Designing a nanobody against a dinitrogenase iron-molybdenum cofactor biosynthesis domain-containing protein

The nanobody covers a target surface made of several strands and their neighboring loops. All structures and outcomes here come from computation, and none has been checked by experiment.

Target sequence: MKIAVASEKNDIKAEIYPTAGRAPYYLIFEDKKLIKSIKNPFAIGGGGAGYGVIQMLSNENVDLVISGNFGPNMITVLKEKEMKYTIIDYTAKSRSRSKAIA

Starting nanobody: QVQLVESGGGSVQAGGSLRLSCAASGQTSNILIMGWFRQAPGKEREGVAALLVEVGLTYYADSVKGRFTVSLDNAKNTVYLQMNSLKPEDTALYYCAALVILDFSSGGLELYLYWGQGTQVTVSA

Predicted starting complex, target first:
Amino acid sequence: MKIAVASEKNDIKAEIYPTAGRAPYYLIFEDKKLIKSIKNPFAIGGGGAGYGVIQMLSNENVDLVISGNFGPNMITVLKEKEMKYTIIDYTAKSRSRSKAIA
Amino acid sequence: QVQLVESGGGSVQAGGSLRLSCAASGQTSNILIMGWFRQAPGKEREGVAALLVEVGLTYYADSVKGRFTVSLDNAKNTVYLQMNSLKPEDTALYYCAALVILDFSSGGLELYLYWGQGTQVTVSA
């Protein structure tokens, strides 16, 4: 299972970032180990960050994205691509074959 | 199946400290995230602090940063919330939560969120 975590830094001691689309980094874990750190090319700039991030993570074969929150446009794209996600800041639901956070 | 048992809630004066505990039992090897949520009267439930169990990344709501610390005792599958410099606005019912991987197979990823019963924290002026 490959997990992407929205992160403030490229460091496993970092905090999970509150908003996924503008997270400075994505840390990718497999088998409980950090396998890749990505500086988010969409962290700064205009609109469309959510789509860009999800496409990027899809290309990395990510199974689950973790963030404090996700913007509404980003949630729409996550559901369209059937990518699972977890919102730490409040109760959320995963889509497809995943059970939602209750 | 995972059971969560919270303890450590109570009443305290503003500026005081409390430490909440949440012990997980059952099939705990698949716990991905443990954390704390709270709900004040008339408000929606909100995330307070969380920890990605096997890798140690943490999350804090802005309202508690610098005052609250989440930590984990791996050997006991117990998450703690150390709450310092408490304010009346921290008054809420605090819930422990655990996000668990139920299944990961060719059929996809299944996650489930287990909740504790909640423990009351009351901070008086």
């Amino acid at each position: 299972m490959k997990i992407a975590v929205a992160s403030e830094k490229n460091d496993i001691k970092a905090e999970i970032y509150p908003t996924a689309g503008r997270a400075p980094y994505y840390l990718i874990f497999e088998d409980k180990k950090l396998i890749k750190s990505i500086k988010n090319p969409f962290a700064i700039g205009g609109g469309g960050a959510g789509y860009g991030v999800i496409q990027m993570l899809s290309n990395e074969n990510v199974d689950l994205v973790i963030s404090g929150n996700f913007g509404p446009n980003m949630i729409t794209v996550l559901k369209e691509k059937e990518m699972k996600y977890t919102i730490i800041d409040y109760t959320a639901k995963s889509r497809s074959r995943s059970k939602a956070i209750a | 199946q995972v059971q969560l048992v919270e303890s450590g809630g109570g009443s305290v004066q503003a500026g005081g400290s409390l430490r909440l505990s949440c012990a997980a039992s059952g099939q705990t090897s698949n716990i991905l995230i443990m954390g704390w949520f709270r709900q004040a009267p008339g408000k929606e439930r909100e995330g307070v602090a969380a920890l990605l169990v096997e890798v140690g990344l943490t999350y804090y709501a802005d309202s508690v940063k610098g005052r609250f610390t989440v930590s984990l005792d791996n050997a006991k599958n117990t998450v703690y919330l150390q709450m310092n410099s408490l304010k009346p606005e921290d008054t809420a019912l605090y819930y422990c939560a655990a996000l668990v991987i139920l299944d990961f197979s060719s059929g996809g990823l299944e996650l489930y969120l287990y909740w504790g019963q909640g423990t009351q924290v009351t901070v008086s002026a």

Numbering runs sequentially along each chain, with no antibody scheme. Every change is in the binder, and each candidate is built on and compared with the reference, the best design so far.

1. What happens with I33V, L57Q and Y59F? Binding is predicted to be much weaker. In the reference, binder Ile33 touches target Ile66 and Ile88, binder Leu57 sits against target Val5, Ile12, Ile16, Leu27 and Phe29, and binder Tyr59 hydrogen-bonds to target Asp89. No reliable pose emerges, but a polar glutamine in that greasy patch and the missing tyrosine hydroxyl are plausible costs.

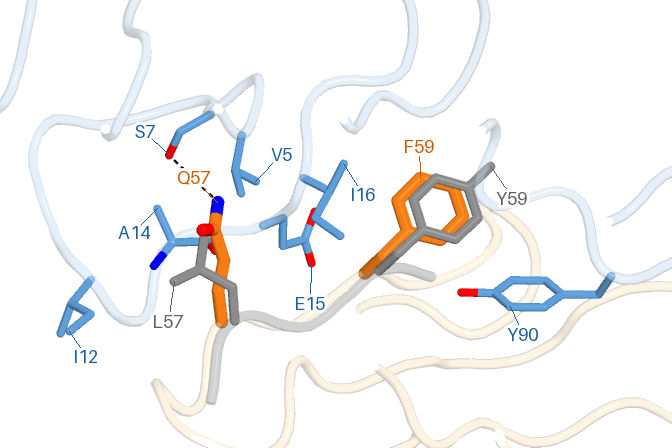
L57Q and Y59F near target Val5, Ile12, Ile16 and Tyr90, with old side chains gray, new ones orange and target residues blue. These views use one predicted model apiece and draw its polar contacts as dashes; some don't hold up in repeat predictions, and the text doesn't count them.

2. How do L57R, F104Y and Y112E fare? They are predicted to impair binding severely, and the placement is uncertain. Arginine would bring a charge into the same nonpolar patch, a likely penalty. The CDR3 changes also alter binder Phe104, which touches target Met1 and Asp63, and binder Tyr112, which touches target Lys99.

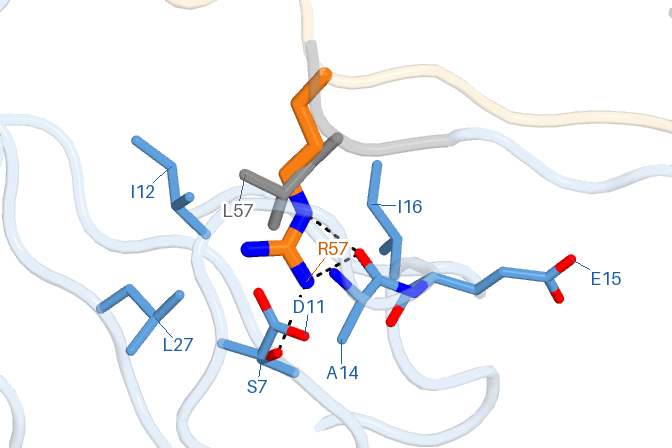
L57R beside target Ser7, Ile12, Ile16 and Leu27.

3. What about L32F, L102R and L109W? This candidate is predicted to bind more weakly. Binder Leu32 only grazes target Ile3, Leu64 and Ile66, binder Leu102 has no lasting contact, and binder Leu109 rests on target Met1 and Lys84. The larger side chains may crowd the interface, though no trustworthy pose confirms this.

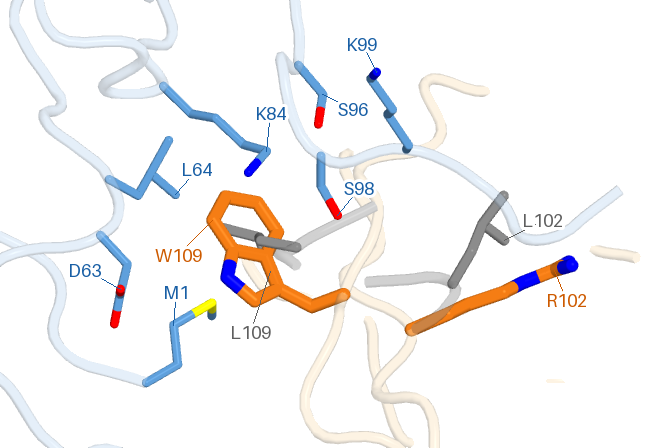
L109W and L102R with target Met1, Asp63, Lys84 and Lys99.

4. What follows from L57V, T58Y and L113M? A large loss of binding is predicted, with no dependable pose. Valine may be too short to fill the patch around binder position 57. Next door, tyrosine could disturb the backbone hydrogen bond from binder Thr58 to target Ile16. Binder Leu113 has no persistent contact to lose.

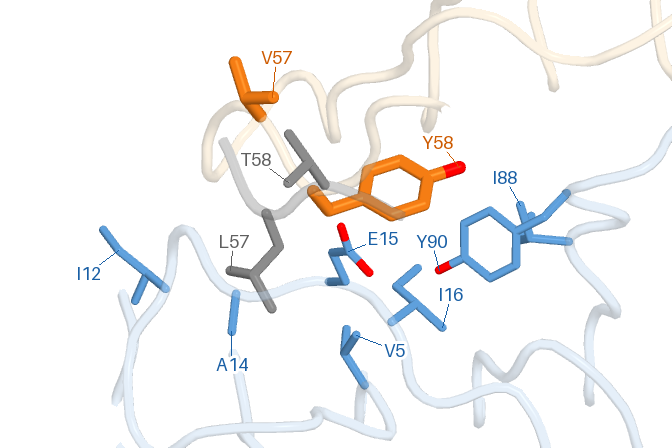
L57V and T58Y near target Val5, Ile12, Glu15 and Ile16.

5. What do E54F and T58P do? Together they are predicted to improve binding. Binder Phe54 gives up the glutamate's salt bridge to target Lys32 but still lies against that lysine and adds target Phe29. Binder Pro58 keeps the backbone bond to target Ile16 and touches target Glu15. Added nonpolar packing and a stiffer CDR2 may both contribute. This candidate becomes the reference.

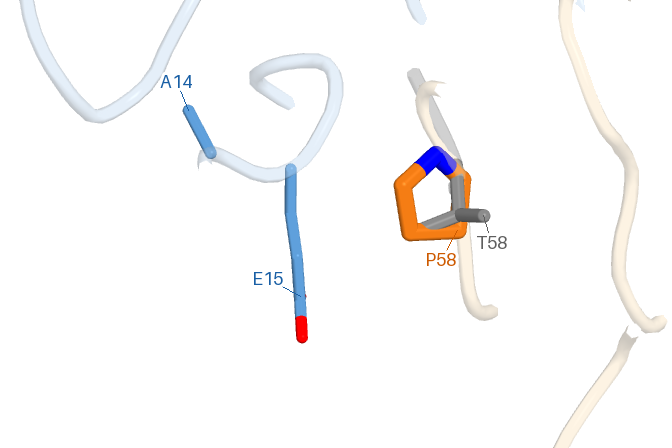
T58P next to target Ala14 and Glu15.

6. How does the binder respond to L52S, F104Y and G108T? It is predicted to bind far more weakly, and cannot be placed reliably. Binder Leu52 lightly touches target Val5, Ile16 and Ile66, nonpolar neighbors that probably suit serine poorly. A hydroxyl on binder residue 104, near target Met1 and Asp63, or lost flexibility at binder Gly108 could also matter.

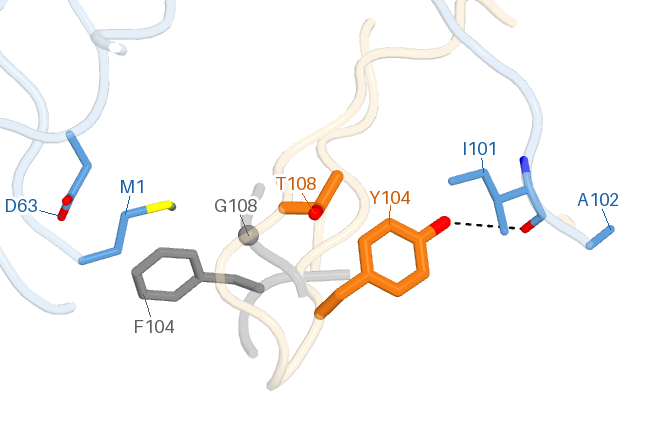
F104Y and G108T with target Met1, Asp63, Ile101 and Ala102.

7. What is the effect of L57M, V100P and Y112M? The prediction is much tighter binding. The pose shifts, and binder Met57 trades target Ala14 and Glu15 for Ser7 and Leu27 while keeping Val5, Ile12 and Ile16. Its flexible, unbranched chain may fit the patch better. Binder Met112 meets target Tyr90, where the tyrosine only brushed target Arg97, and binder Leu52 settles onto target Val5 and Ile16. Binder Pro100, like the valine, has no stable contact. All three changes enter the reference, their shares unresolved.

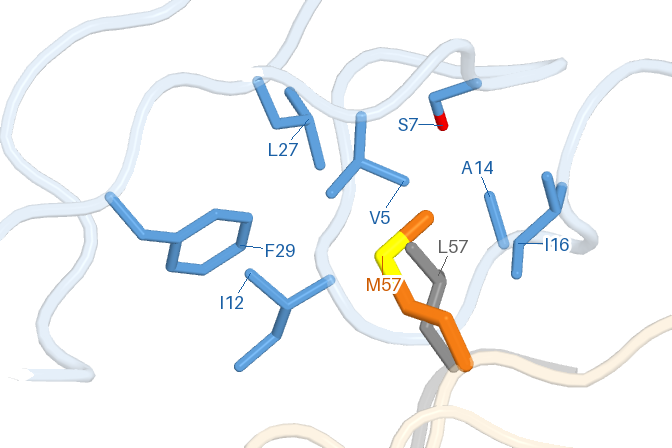
L57M among target Val5, Ser7, Ile12, Ile16, Leu27 and Phe29.

8. Where do L51N, P58A and L99V lead? They are predicted to impair binding. Binder Ala58 retains the backbone bond to target Ile16 but lacks proline's contact with target Glu15. Binder residue 51 still skims target Ile88, and binder Val99 rests more firmly on target Tyr90. The pose moves and binder Leu52 leaves target Ile88, so a less well organized CDR2 may be responsible.

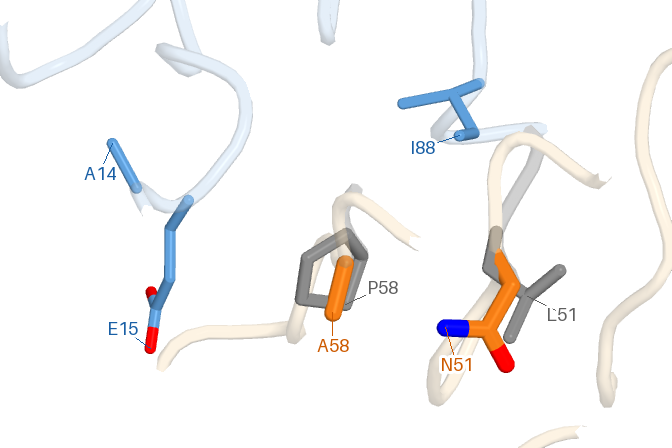
P58A and L51N near target Ala14, Glu15 and Ile88.

9. What comes of I33E and L52S? Predicted binding falls sharply, and no convincing pose remains. In the reference, binder Ile33 and Leu52 both cover target Ile88, and the leucine also reaches target Val5, Ile16 and Ile66. A carboxylate and a small hydroxyl probably cannot replace this hydrophobic packing.

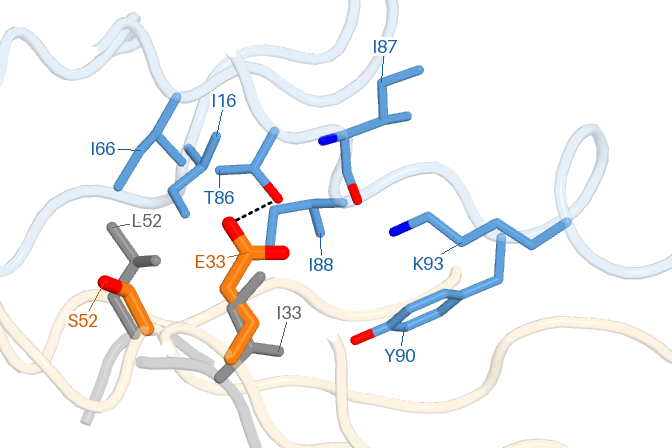
I33E and L52S with target Ile16, Ile66, Ile88 and Tyr90.

10. How about F54M, S106D and G108E? Weaker binding is predicted. Binder Met54 touches the same target residues as the phenylalanine: Ile3, Phe29 and Lys32. Binder Asp106 merely grazes target Lys84, and binder Glu108 loses glycine's faint contact with target Tyr85, so the new charges find no firm partner. Binder Leu52 also slips off target Ile16 and Ile88, which may explain the decline.

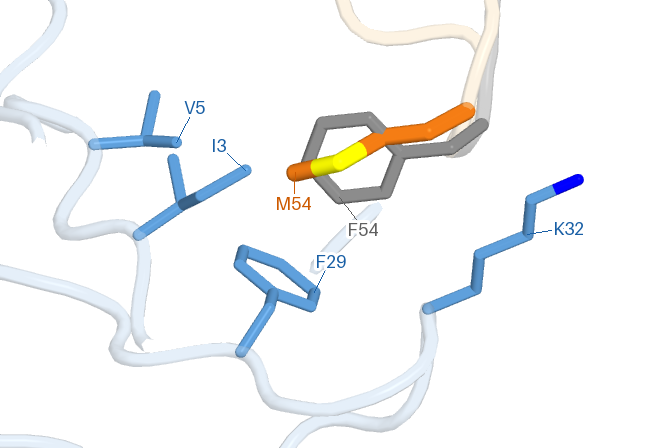
F54M beside target Ile3, Val5, Phe29 and Lys32.

11. What results from I33L, A50S and F54I? The candidate is predicted to bind much more weakly. Binder Leu33 keeps target Ile88, but binder Ser50 touches it less than the alanine did, and binder Ile54 no longer reaches target Ile3. Binder Leu52 loses target Val5, Ile16 and Ile88. This suggests that shape matters here as well as hydrophobicity.

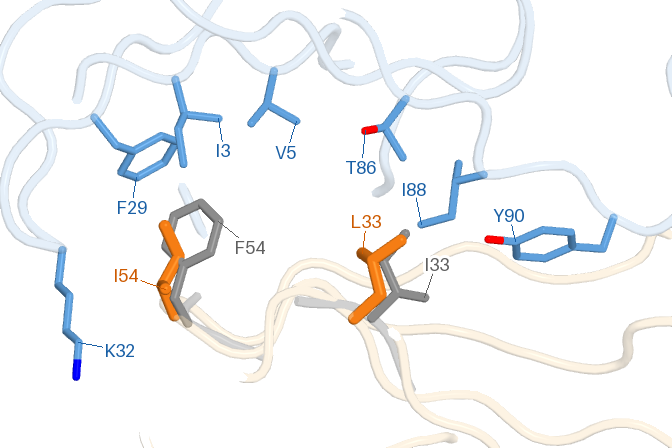
F54I and I33L with target Ile3, Phe29, Lys32 and Ile88.

12. What happens with L32Y and L51Y? The pair is predicted to impair binding greatly. Binder residue 32 switches from target Ile66 to Ile3, and binder residue 51 loses its light contact with target Ile88. The bulky rings may force the accompanying shift in pose, which takes binder Leu52 off target Ile16 and Ile88, and binder Val55 off target Ile12.

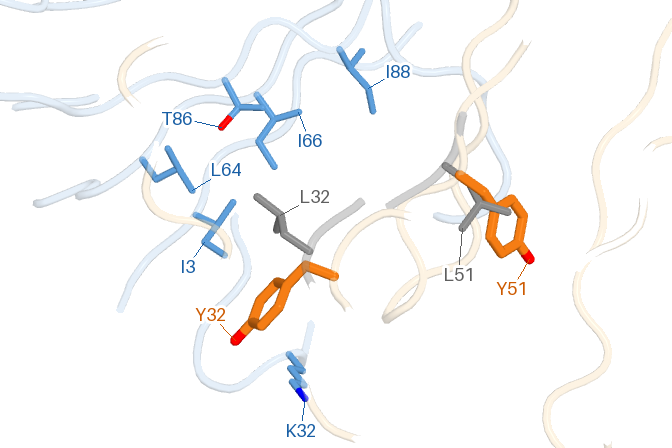
L32Y and L51Y near target Ile3, Leu64, Ile66 and Ile88.

13. How do V53A, L102S and F104V perform? The binder is predicted to bind more tightly. Binder positions 53 and 102 make no sustained contact before or after. Binder Val104 only brushes target Leu64, Lys84 and Thr86, giving up phenylalanine's firmer packing and backbone bond to target Lys84. These local contacts do not explain the gain. It may arise elsewhere, as binder Arg45 gains hydrogen bonds to target Ser96 and Ser98, and binder Met57 reaches target Phe29. The reference takes on all three changes.

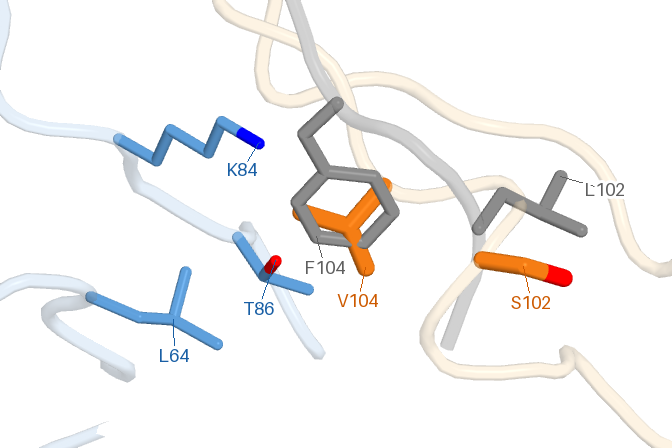
F104V and L102S with target Leu64, Lys84 and Thr86, the old binder overlaid on the new pose.

14. What do L52H and F54L bring? They are predicted to weaken binding substantially. Binder His52 keeps target Ile66 but loses Val5, Ile16 and Ile88, while binder Leu54 keeps target Lys32 but loses Ile3 and Phe29. A polar ring and a smaller side chain seem to leave these nonpolar surfaces poorly covered, despite a new salt bridge from binder Glu44 to target Lys93.

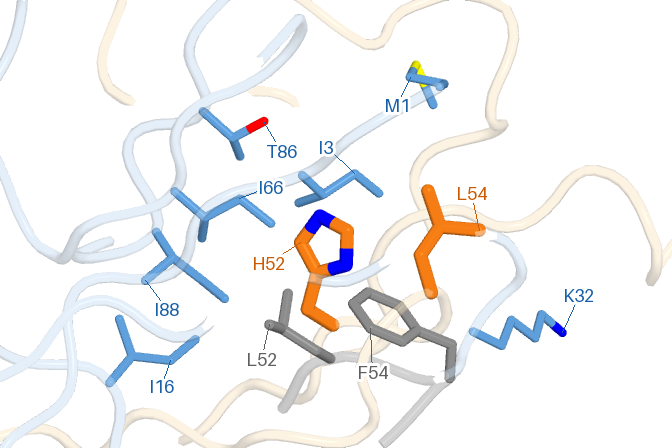
L52H and F54L with target Ile3, Ile16, Lys32, Ile66 and Ile88.

15. What if M57L and P58T restore the starting residues at these positions? Much weaker binding is predicted. Binder Leu57 swaps target Ser7 for Ala14, and binder Thr58 loses target Glu15. CDR2 gains backbone bonds to target Ile12 and Ala14, yet binder Ile33 leaves target Tyr90 and binder Phe37 leaves target Ser96. Methionine and proline, as a pair, may seat CDR2 in a way that suits the wider interface.

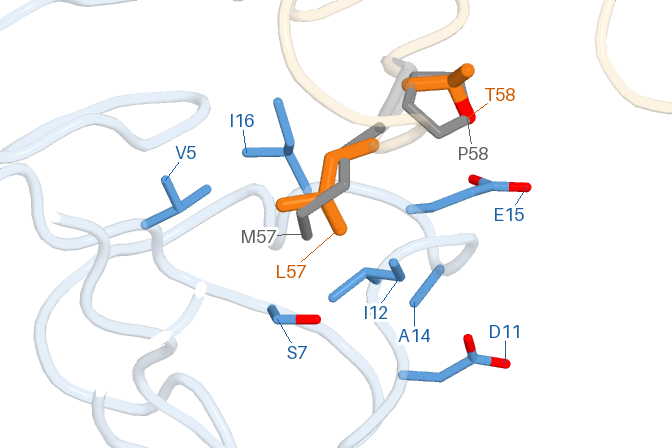
M57L and P58T beside target Ser7, Ile12, Ala14, Glu15 and Ile16.

16. What is the outcome of Y59D and S105A? They are predicted to impair binding markedly. Binder Asp59 keeps target Ile16 and Ile88 and gains Tyr90, but loses Pro18, Gly68 and the hydrogen bond to Asp89, which might now repel it. The pose shifts, pulling binder Ile33 and Phe37 off target Tyr90. Binder residue 105 has only faint contacts either way, so the lost tyrosine is the likelier cause.

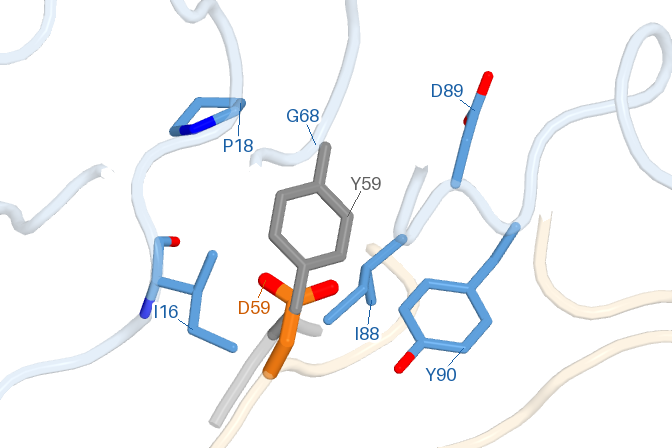
Y59D among target Ile16, Pro18, Gly68, Ile88, Asp89 and Tyr90.

The best design is candidate 13, which carries V53A, E54F, L57M, T58P, V100P, L102S, F104V and Y112M. It has a confidently modelled interface and is predicted to bind far more tightly than the starting nanobody.

Final nanobody: QVQLVESGGGSVQAGGSLRLSCAASGQTSNILIMGWFRQAPGKEREGVAALLAFVGMPYYADSVKGRFTVSLDNAKNTVYLQMNSLKPEDTALYYCAALPISDVSSGGLELMLYWGQGTQVTVSA

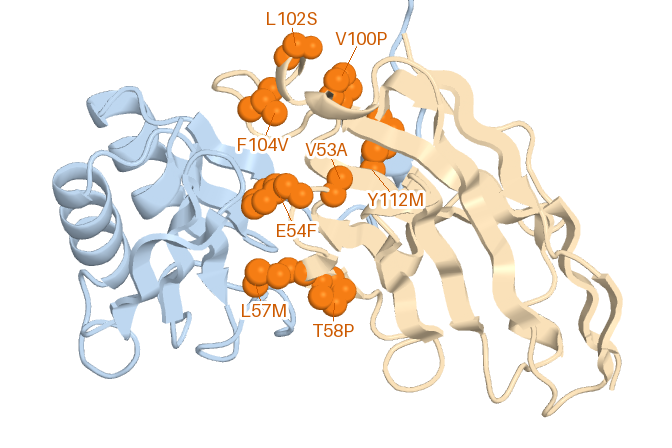
The final complex, with the target pale blue, the binder pale orange and side chains that differ from the start as orange spheres.

The predictions favor a closely fitted, largely hydrophobic CDR2, although no change is tested alone. At binder position 57 they favor methionine for the patch around target Val5, Ile12, Ile16, Leu27 and Phe29, followed by proline at 58, whose backbone bonds to target Ile16. Binder position 54 suits phenylalanine, spanning target Ile3, Phe29 and Lys32, and binder position 59 suits tyrosine, which covers target Ile16 and Ile88 while bonding to Asp89. Binder Leu52, Ile33 and Ala50 supply nonpolar cover for target Ile88. Around this core, binder Arg45 bonds to target Ser96 and Ser98, Met112 meets target Tyr90, and a small side chain is tolerated at binder position 104.

The models argue against polar or charged residues at binder positions 33, 52 and 57, aromatic bulk at 32 and 51, and replacing the rings at 54, 58 and 59. Extra hydrogen bonds or salt bridges do not appear to compensate when the central packing loosens.